# Shaping a Minibinder Against a Probable Redox Protein

A cysteine lies in one of the target's helices, beside an arginine and a turn away from a leucine and an alanine. Together with two lysines and loops bearing a histidine and another arginine, these residues form much of the site studied here. The target is a probable redox protein of the C_GCAxxG_C_C family from Bacillota.

Target sequence: MDELLLRSHELRDDPEVHYNCAQGVFIPFAEKKGLTKQQAFDIAQNFGGGMRAGMTCGAITGGLMALGLYGVGEPKDAVAFIQKISSLHGGRTQCRDLLAAEVTSKEQKKPHCDGMVYEAVEVVEEMLRERGIEI

Starting minibinder, 67 residues: SESEEEFEEVLEEVVELMEEDGLTPEEFARFLKEQGYNIEELTAQELRGLFLMYLEMVEEEESRKKR

Computed backbone of the complex, before any changes:
Amino acid sequence: MDELLLRSHELRDDPEVHYNCAQGVFIPFAEKKGLTKQQAFDIAQNFGGGMRAGMTCGAITGGLMALGLYGVGEPKDAVAFIQKISSLHGGRTQCRDLLAAEVTSKEQKKPHCDGMVYEAVEVVEEMLRERGIEI
Amino acid sequence: SESEEEFEEVLEEVVELMEEDGLTPEEFARFLKEQGYNIEELTAQELRGLFLMYLEMVEEEESRKKR
């Protein structure tokens, strides 16, 4: 498990602080770019819970924030990232749709959301490597 | 119809899950209305997905209160 994935796991498994999906993806990348944990926490906080309204999954918006922070901001790159994630989930991107389709019990919510977070971290890392961008 | 029966089964499931966490149907309904949802227009899948998302937000708020 690489450094960013380890950091994301650490955040998501924190027994005292709840880091939402967007924070779980964004904070590791932001810290490597020189932001403090608190700065990254605040930037990403409103994107959890599908922008607090069941809309676009926080792992997706968190990943888009990470890409933008590292200079990957062309529309085609955003679309590619979204499609890499959504193609693994029946074309779904909305928090409410992903949860409805993939979570069959309350106990499966956190494993599902964690899986989305770690998947997004890996896809961001892949896209940065493909473009020769050092993390 | 089966669609109506499916909705009622999901609603019962959601209410039972709320009671386990000390949440009320009224709080959840208020949350949905504040987000702009018309509860009567939601499908069973949408209702369940939104409830699961609501749980995430409740947990986040509880975490904020502890800080």

All structures and binding outcomes described here were computed, and none was measured.

The starting binder met the target mainly through helix 3, with help from helix 1 and a loop. Each round made one or two substitutions in the parent, meaning the best design so far. Substituted residues always belong to the binder.

## Round 1: Glu60 to Asp

Glu60, in helix 3, lay against target His18, hydrogen-bonded to target Asn20 and formed a salt bridge with target Arg52. With Asp in its place, the design scored level with the parent, which was retained. Asp60 kept only the His18 contact, suggesting that the longer side chain's polar links were dispensable here, at least while the negative charge remained.

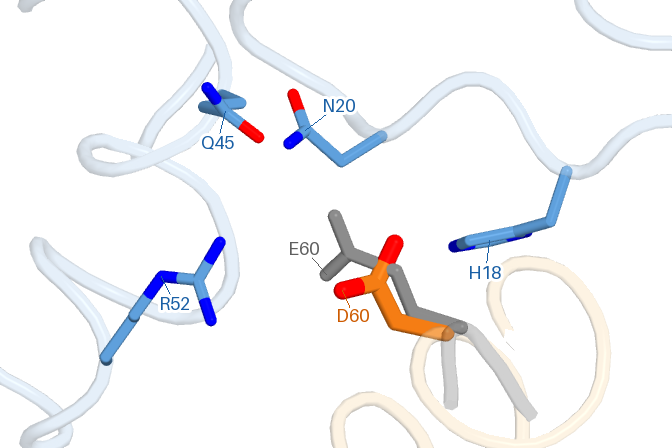
Glu60 to Asp, with the old side chain in gray, the new one in orange, and target His18, Asn20, Gln45 and Arg52 in blue. Only one of the repeated predictions is pictured each time, with dashes for its possible hydrogen bonds; some don't hold up in repeat predictions, and the text doesn't count them.

## Round 2: Leu17 to Phe and Glu60 to Leu

Leu17, in helix 1, rested on target Lys106, while Glu60 engaged target His18, Asn20 and Arg52. The pair of substitutions scored far below the parent and was discarded. The binder could no longer be placed reliably on the target, so no new contacts could be read. Added bulk at 17, lost charge at 60, or both may have been responsible.

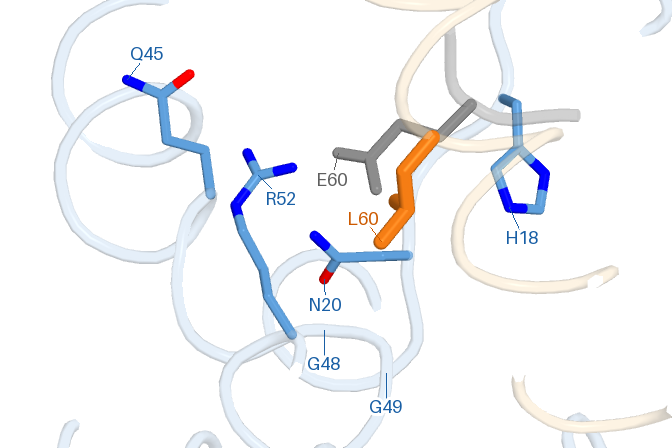
Glu60 to Leu, shown with target His18, Asn20, Gln45 and Arg52.

## Round 3: Gly49 to Ala

Gly49, in helix 3, only grazed target Arg96, Leu99 and Ala100. Predicted affinity increased greatly with Ala, and this design became the parent.

The new methyl group settled against target Leu99 and Ala100. It probably filled a small nonpolar gap, and alanine also favors a helix more than glycine does. Elsewhere, binder Gln35 gained a hydrogen bond to the backbone of target Arg52, and binder Tyr37 and Arg48 came to rest on target Arg96 and Thr104, respectively. Binder Glu20 lost its salt bridge to target Lys106, and binder Leu52 left target Leu99 and Val103.

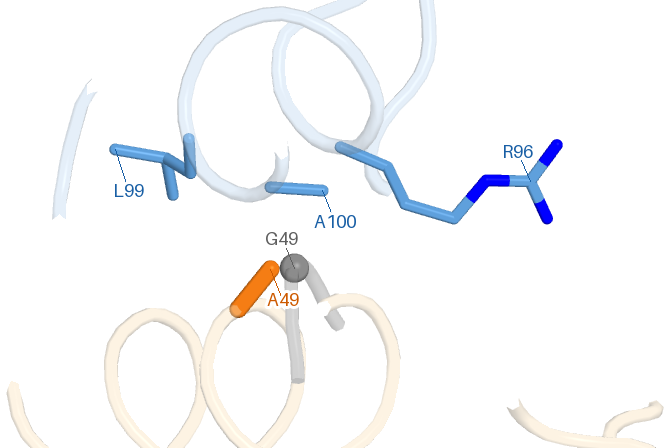
Gly49 to Ala beside target Arg96, Leu99 and Ala100.

## Round 4: Leu55 to Val and Glu60 to Asp

In helix 3 of the new parent, Leu55 touched target Lys106, and Glu60 contacted target His18 and Arg52. Shortening both gave a design that scored below the parent and was dropped. Asp60 preserved the His18 contact and the Arg52 salt bridge, but Val55 made no lasting contact. Valine's short reach and weaker helix preference are plausible causes, although it was never tested alone.

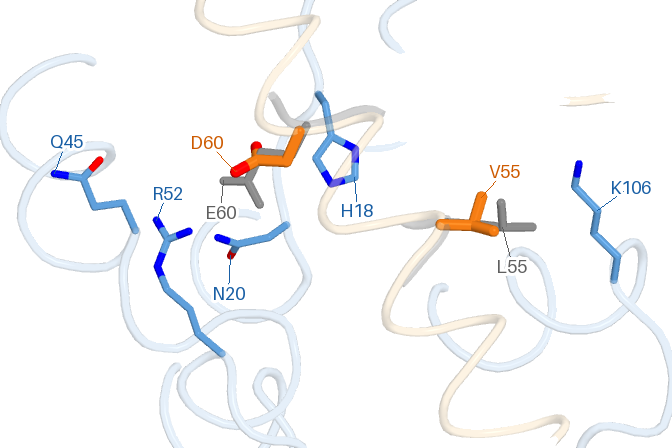
Leu55 to Val and Glu60 to Asp, with target His18, Arg52 and Lys106.

## Round 5: Met53 to Glu

Met53, midway along helix 3, nestled among target Gly54, Cys95, Arg96 and Leu99. Predicted affinity decreased sharply with Glu, and the parent stood. No dependable bound arrangement emerged. The likely problem was putting a carboxylate, which is costly to strip of water, where a flexible nonpolar side chain had fitted.

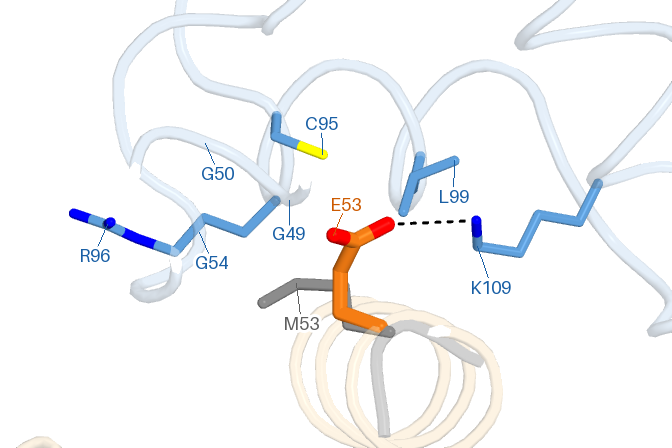
Met53 to Glu among target Gly54, Cys95, Arg96 and Leu99.

## Round 6: Glu56 to His and Arg64 to Met

Glu56 hydrogen-bonded to target His18 and formed a salt bridge with target Lys109. Arg64, near the end of helix 3, hydrogen-bonded to target Gln45 and sat near the like charge of target Arg52. The variant scored far below the parent and was not kept.

His56 still touched both target partners but lost the polar bonds, and Met64 had no stable contact. Other links disappeared too, including that between binder Met53 and target Cys95. Losing the acid at 56 may have been costly, but this round could not separate the substitutions.

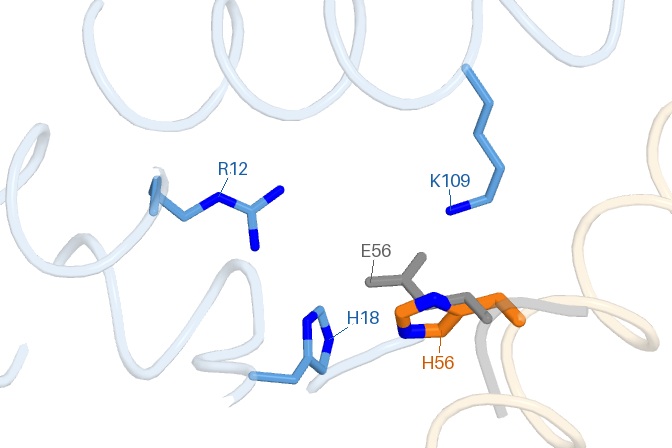
Glu56 to His, shown with target Arg12, His18 and Lys109.

## Round 7: Glu13 to His and Leu55 to Lys

Glu13, in helix 1, brushed target Thr104 and Ser105, and Leu55 leaned on target Lys106. Together the substitutions brought a large decrease in predicted affinity, leaving the parent in place. Neither new residue held a contact, and binder Asp21 lost its salt bridge to target Lys106. Both changes made the binder less negative near a lysine-bearing stretch of the target, so poorer charge matching is a reasonable inference.

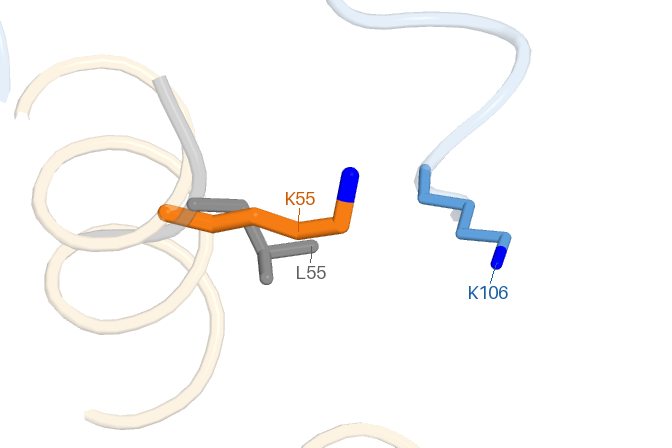
Leu55 to Lys beside target Lys106.

## Round 8: Arg64 to Thr

Arg64 bonded to target Gln45 while lying close to the positive target Arg52. Predicted affinity was essentially unchanged with Thr, and the parent stayed. Thr64 made no persistent contact, while binder Glu60 gained a hydrogen bond to target Asn20. The arginine seemed expendable, which pointed toward position 56 as the likelier source of the loss in round 6.

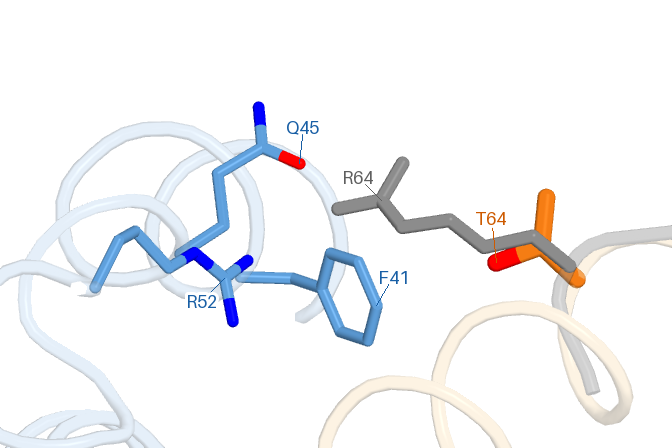
Arg64 to Thr, with target Phe41, Gln45 and Arg52.

## Round 9: Glu60 to Gln

Glu60 lay against target His18 and paired with target Arg52. Gln, similar in shape but neutral, scored far below the parent and was rejected. It retained the His18 contact without the salt bridge, and binder Arg64 lost its hydrogen bond to target Gln45. Since Asp had been tolerated in round 1, charge appeared to matter more than length here.

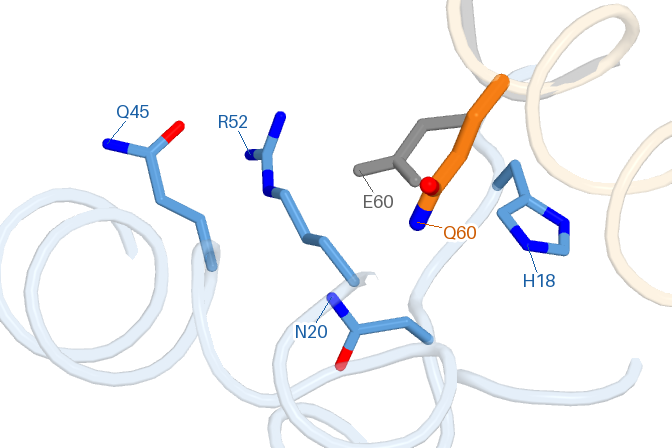
Glu60 to Gln near target His18, Asn20, Gln45 and Arg52.

## Round 10: Leu17 to Glu

Leu17 rested against target Lys106. The Glu variant scored about the same as the parent and was not carried forward. Glu17 touched the same lysine without forming a salt bridge, and binder Met53 lost contact with target Leu99. Position 17 apparently did not require a strictly nonpolar residue.

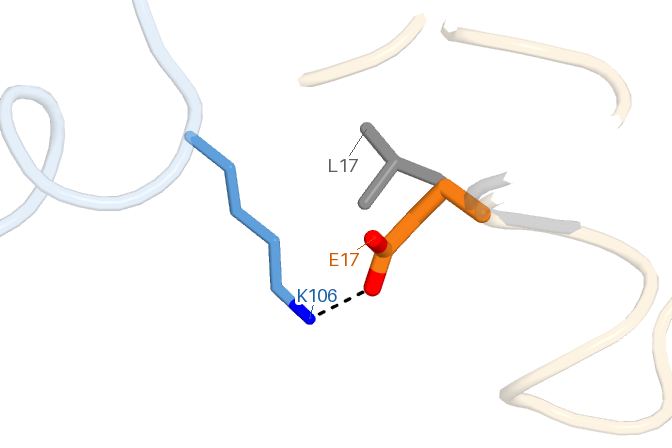
Leu17 to Glu next to target Lys106.

## Round 11: Leu52 to Tyr

Leu52, in helix 3, lay against target Lys106 and Lys109. With Tyr, predicted affinity decreased, so Leu stayed. The ring kept both lysine contacts, reached target Val103 and Ser105, and added a hydrogen bond to the Lys106 backbone. However, binder Arg48 lost its bond to the backbone of target Thr104, and binder Met53 left target Leu99. Accommodating the larger residue may have cost more than its new contacts returned.

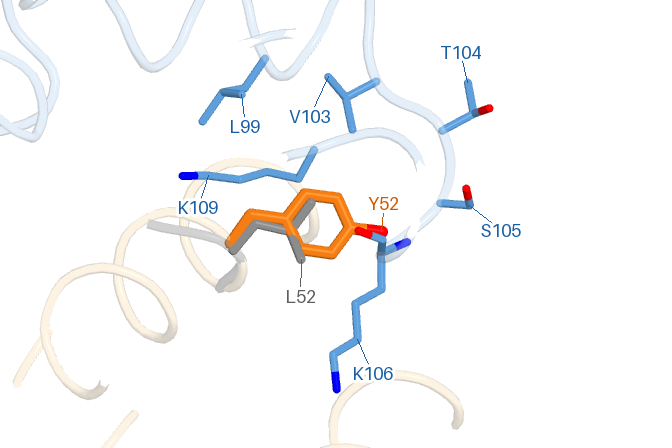
Leu52 to Tyr, with target Val103, Thr104, Ser105, Lys106 and Lys109.

## Round 12: Glu60 to Trp

The parent's Glu60 still touched target His18 and bridged to target Arg52. Trp scored below it and was set aside. The new residue spread across target His18, Asn20, Phe41 and Gln45, with hydrogen bonds to target Gln23 and the His18 backbone. This broad contact may have partly offset the missing charge, which would explain a milder loss than with Gln.

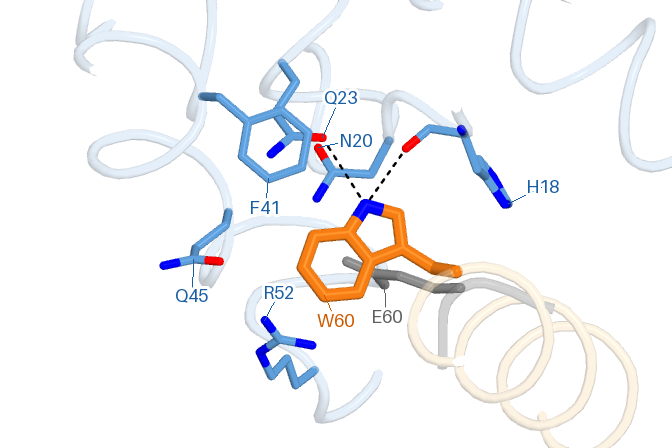
Glu60 to Trp among target His18, Asn20, Gln23, Phe41, Gln45 and Arg52.

## Round 13: Leu52 to Phe and Glu56 to Gln

Leu52 contacted target Lys106 and Lys109, while Glu56 linked target His18 and Lys109. Predicted affinity decreased steeply, and neither substitution was kept.

Phe52 added contacts with target Val103 and Ser105. Gln56 traded the salt bridge for a hydrogen bond and lost target His18, while binder Met53 parted from target Cys95 and Leu99. Both changes echoed earlier losses, an aromatic ring at 52 and a missing acid at 56, so both may have contributed.

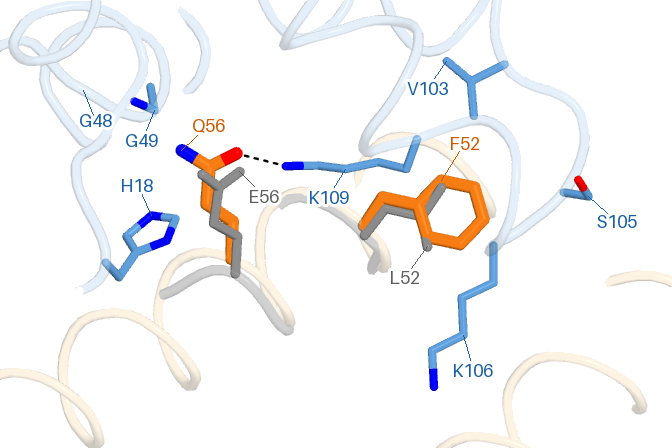
Leu52 to Phe and Glu56 to Gln, with target His18, Val103, Ser105, Lys106 and Lys109.

## Round 14: Leu50 to Glu

Leu50, in helix 3, made only glancing contact with target Arg96. The Glu variant scored above the parent and replaced it. Glu50 formed a salt bridge with that arginine, probably giving a useful role to a position that had contributed little.

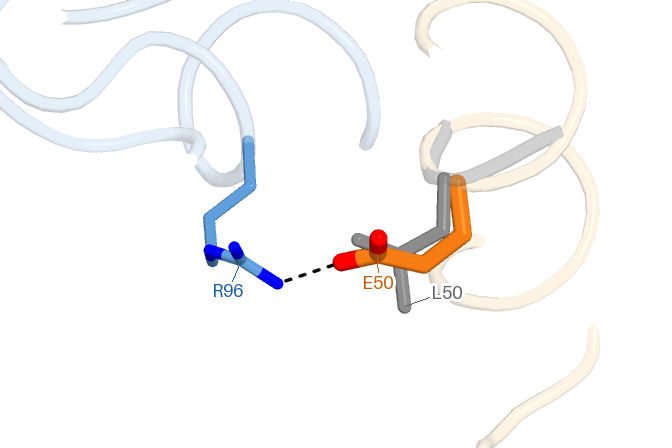
Leu50 to Glu beside target Arg96.

## Round 15: Ala49 to Ile and Leu55 to Asp

Ala49 fitted against target Leu99 and Ala100, and Leu55 against target Lys106. The combination scored below the parent and went no further. Ile49 additionally reached target Arg96, and Asp55 formed a salt bridge with target Lys106. Yet binder Tyr37 lost its hold on target Arg96, and binder Gln35 its bond to target Arg52. Isoleucine may have crowded the interface, or aspartate may have weakened the helix.

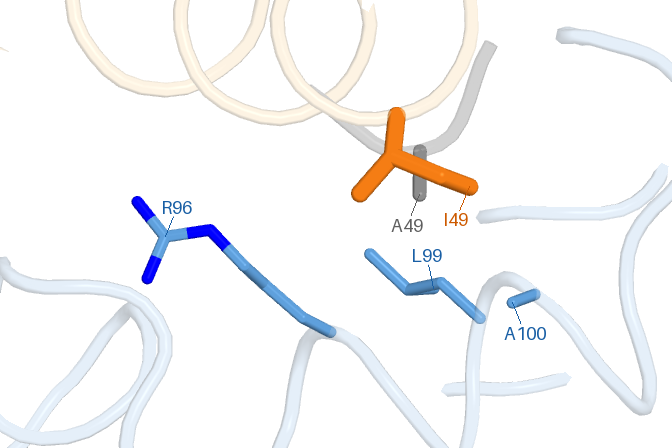
Ala49 to Ile, shown with target Arg96, Leu99 and Ala100.

## Round 16: Glu13 to Gln

In this parent, Glu13 skimmed target Ser105 and Lys106. Predicted affinity decreased with Gln, so Glu remained. Gln13 had no consistent partner, and the contacts did not explain the result. Longer-range attraction between the acid and the target's lysines is one possibility.

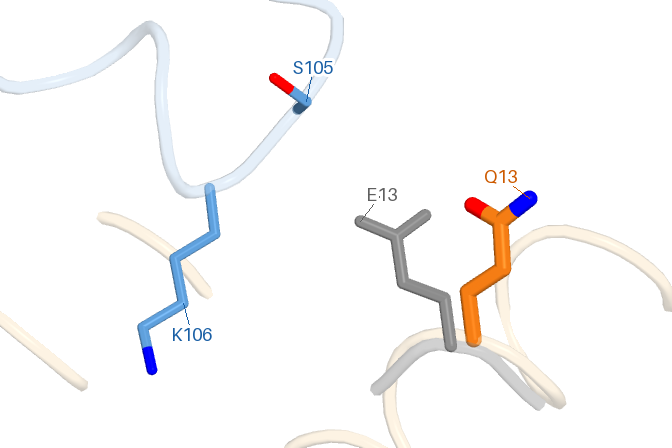
Glu13 to Gln near target Ser105 and Lys106.

## Round 17: Gln45 to Pro and Glu50 to Trp

The binder's Gln45, early in helix 3, touched target Ala100, and Glu50 paired with target Arg96. Predicted affinity increased, and both substitutions passed into the new parent.

Pro45 kept the Ala100 contact, and Trp50 lay against target Ala53 and Arg96, while binder Tyr37 lost its contacts with that arginine. An indole can pair favorably with arginine and may have compensated for the salt bridge, and proline often suits the start of a helix. Neither substitution was tested alone, so the gain belongs to the pair.

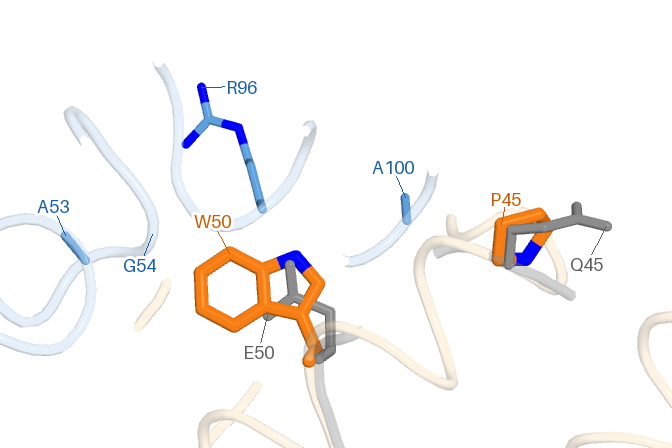
Gln45 to Pro and Glu50 to Trp, with target Ala53, Gly54, Arg96 and Ala100.

## Round 18: Pro45 to Ile

Pro45 sat against target Ala100. The Ile variant scored far below the parent, and Pro was retained. Ile45 touched the same alanine, while binder Leu52 gained contact with target Val103 and binder Glu59 bonded to target His18, so the contacts did not account for the drop. Proline may have set the beginning of the helix in a way that β-branched isoleucine could not.

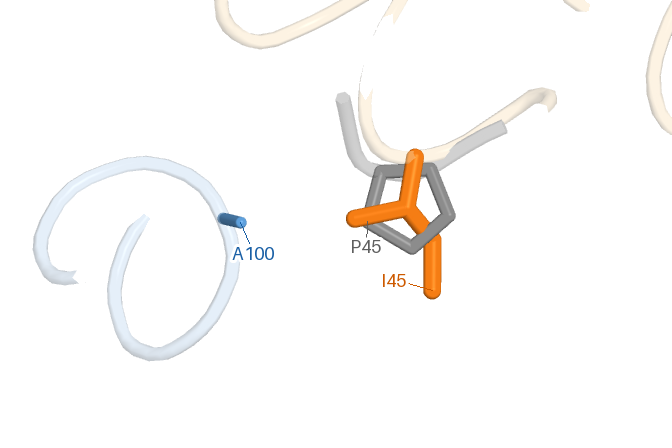
Pro45 to Ile beside target Ala100.

## The final design

The best design came from round 17 and scored far above the start, with a confidently predicted interface. It carried Gln45 to Pro, Gly49 to Ala and Leu50 to Trp, the last by way of Glu.

Final sequence: SESEEEFEEVLEEVVELMEEDGLTPEEFARFLKEQGYNIEELTAPELRAWFLMYLEMVEEEESRKKR

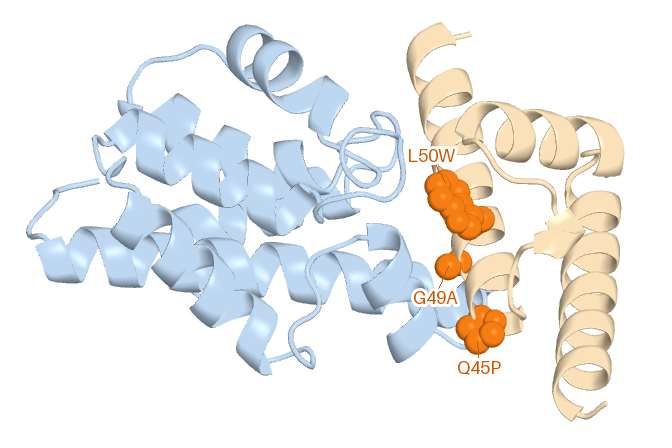
The whole final complex, with the target in pale blue, the binder in pale orange, and side chains that differ from the start as orange spheres.

## What this target wants from a binder

The predictions favored a helix with a closely fitted nonpolar center: binder Ala49 against target Leu99 and Ala100, Met53 against target Gly54 and Cys95, and Leu52 and Leu55 along target Lys106. They also favored Pro at 45 and a residue at 50 that engaged target Arg96, either Glu or, together with Pro45, Trp.

Around that center, the predictions favored acids. Binder Glu56 served target His18 and Lys109, an acid at 60 faced target Arg52, and even the peripheral Glu13 scored above its amide. Binder positions 17 and 64 were more forgiving, accepting Glu and Thr, respectively.

The changes to avoid were an acid at 53, loss of negative charge at 13 or 60, Tyr at 52 and Ile at 45. Paired substitutions also cast doubt on enlarging Ala49 or replacing Leu55 or Glu56. Bulkier residues often added contacts while predicted affinity decreased, so a new contact has to be weighed against whatever it displaces.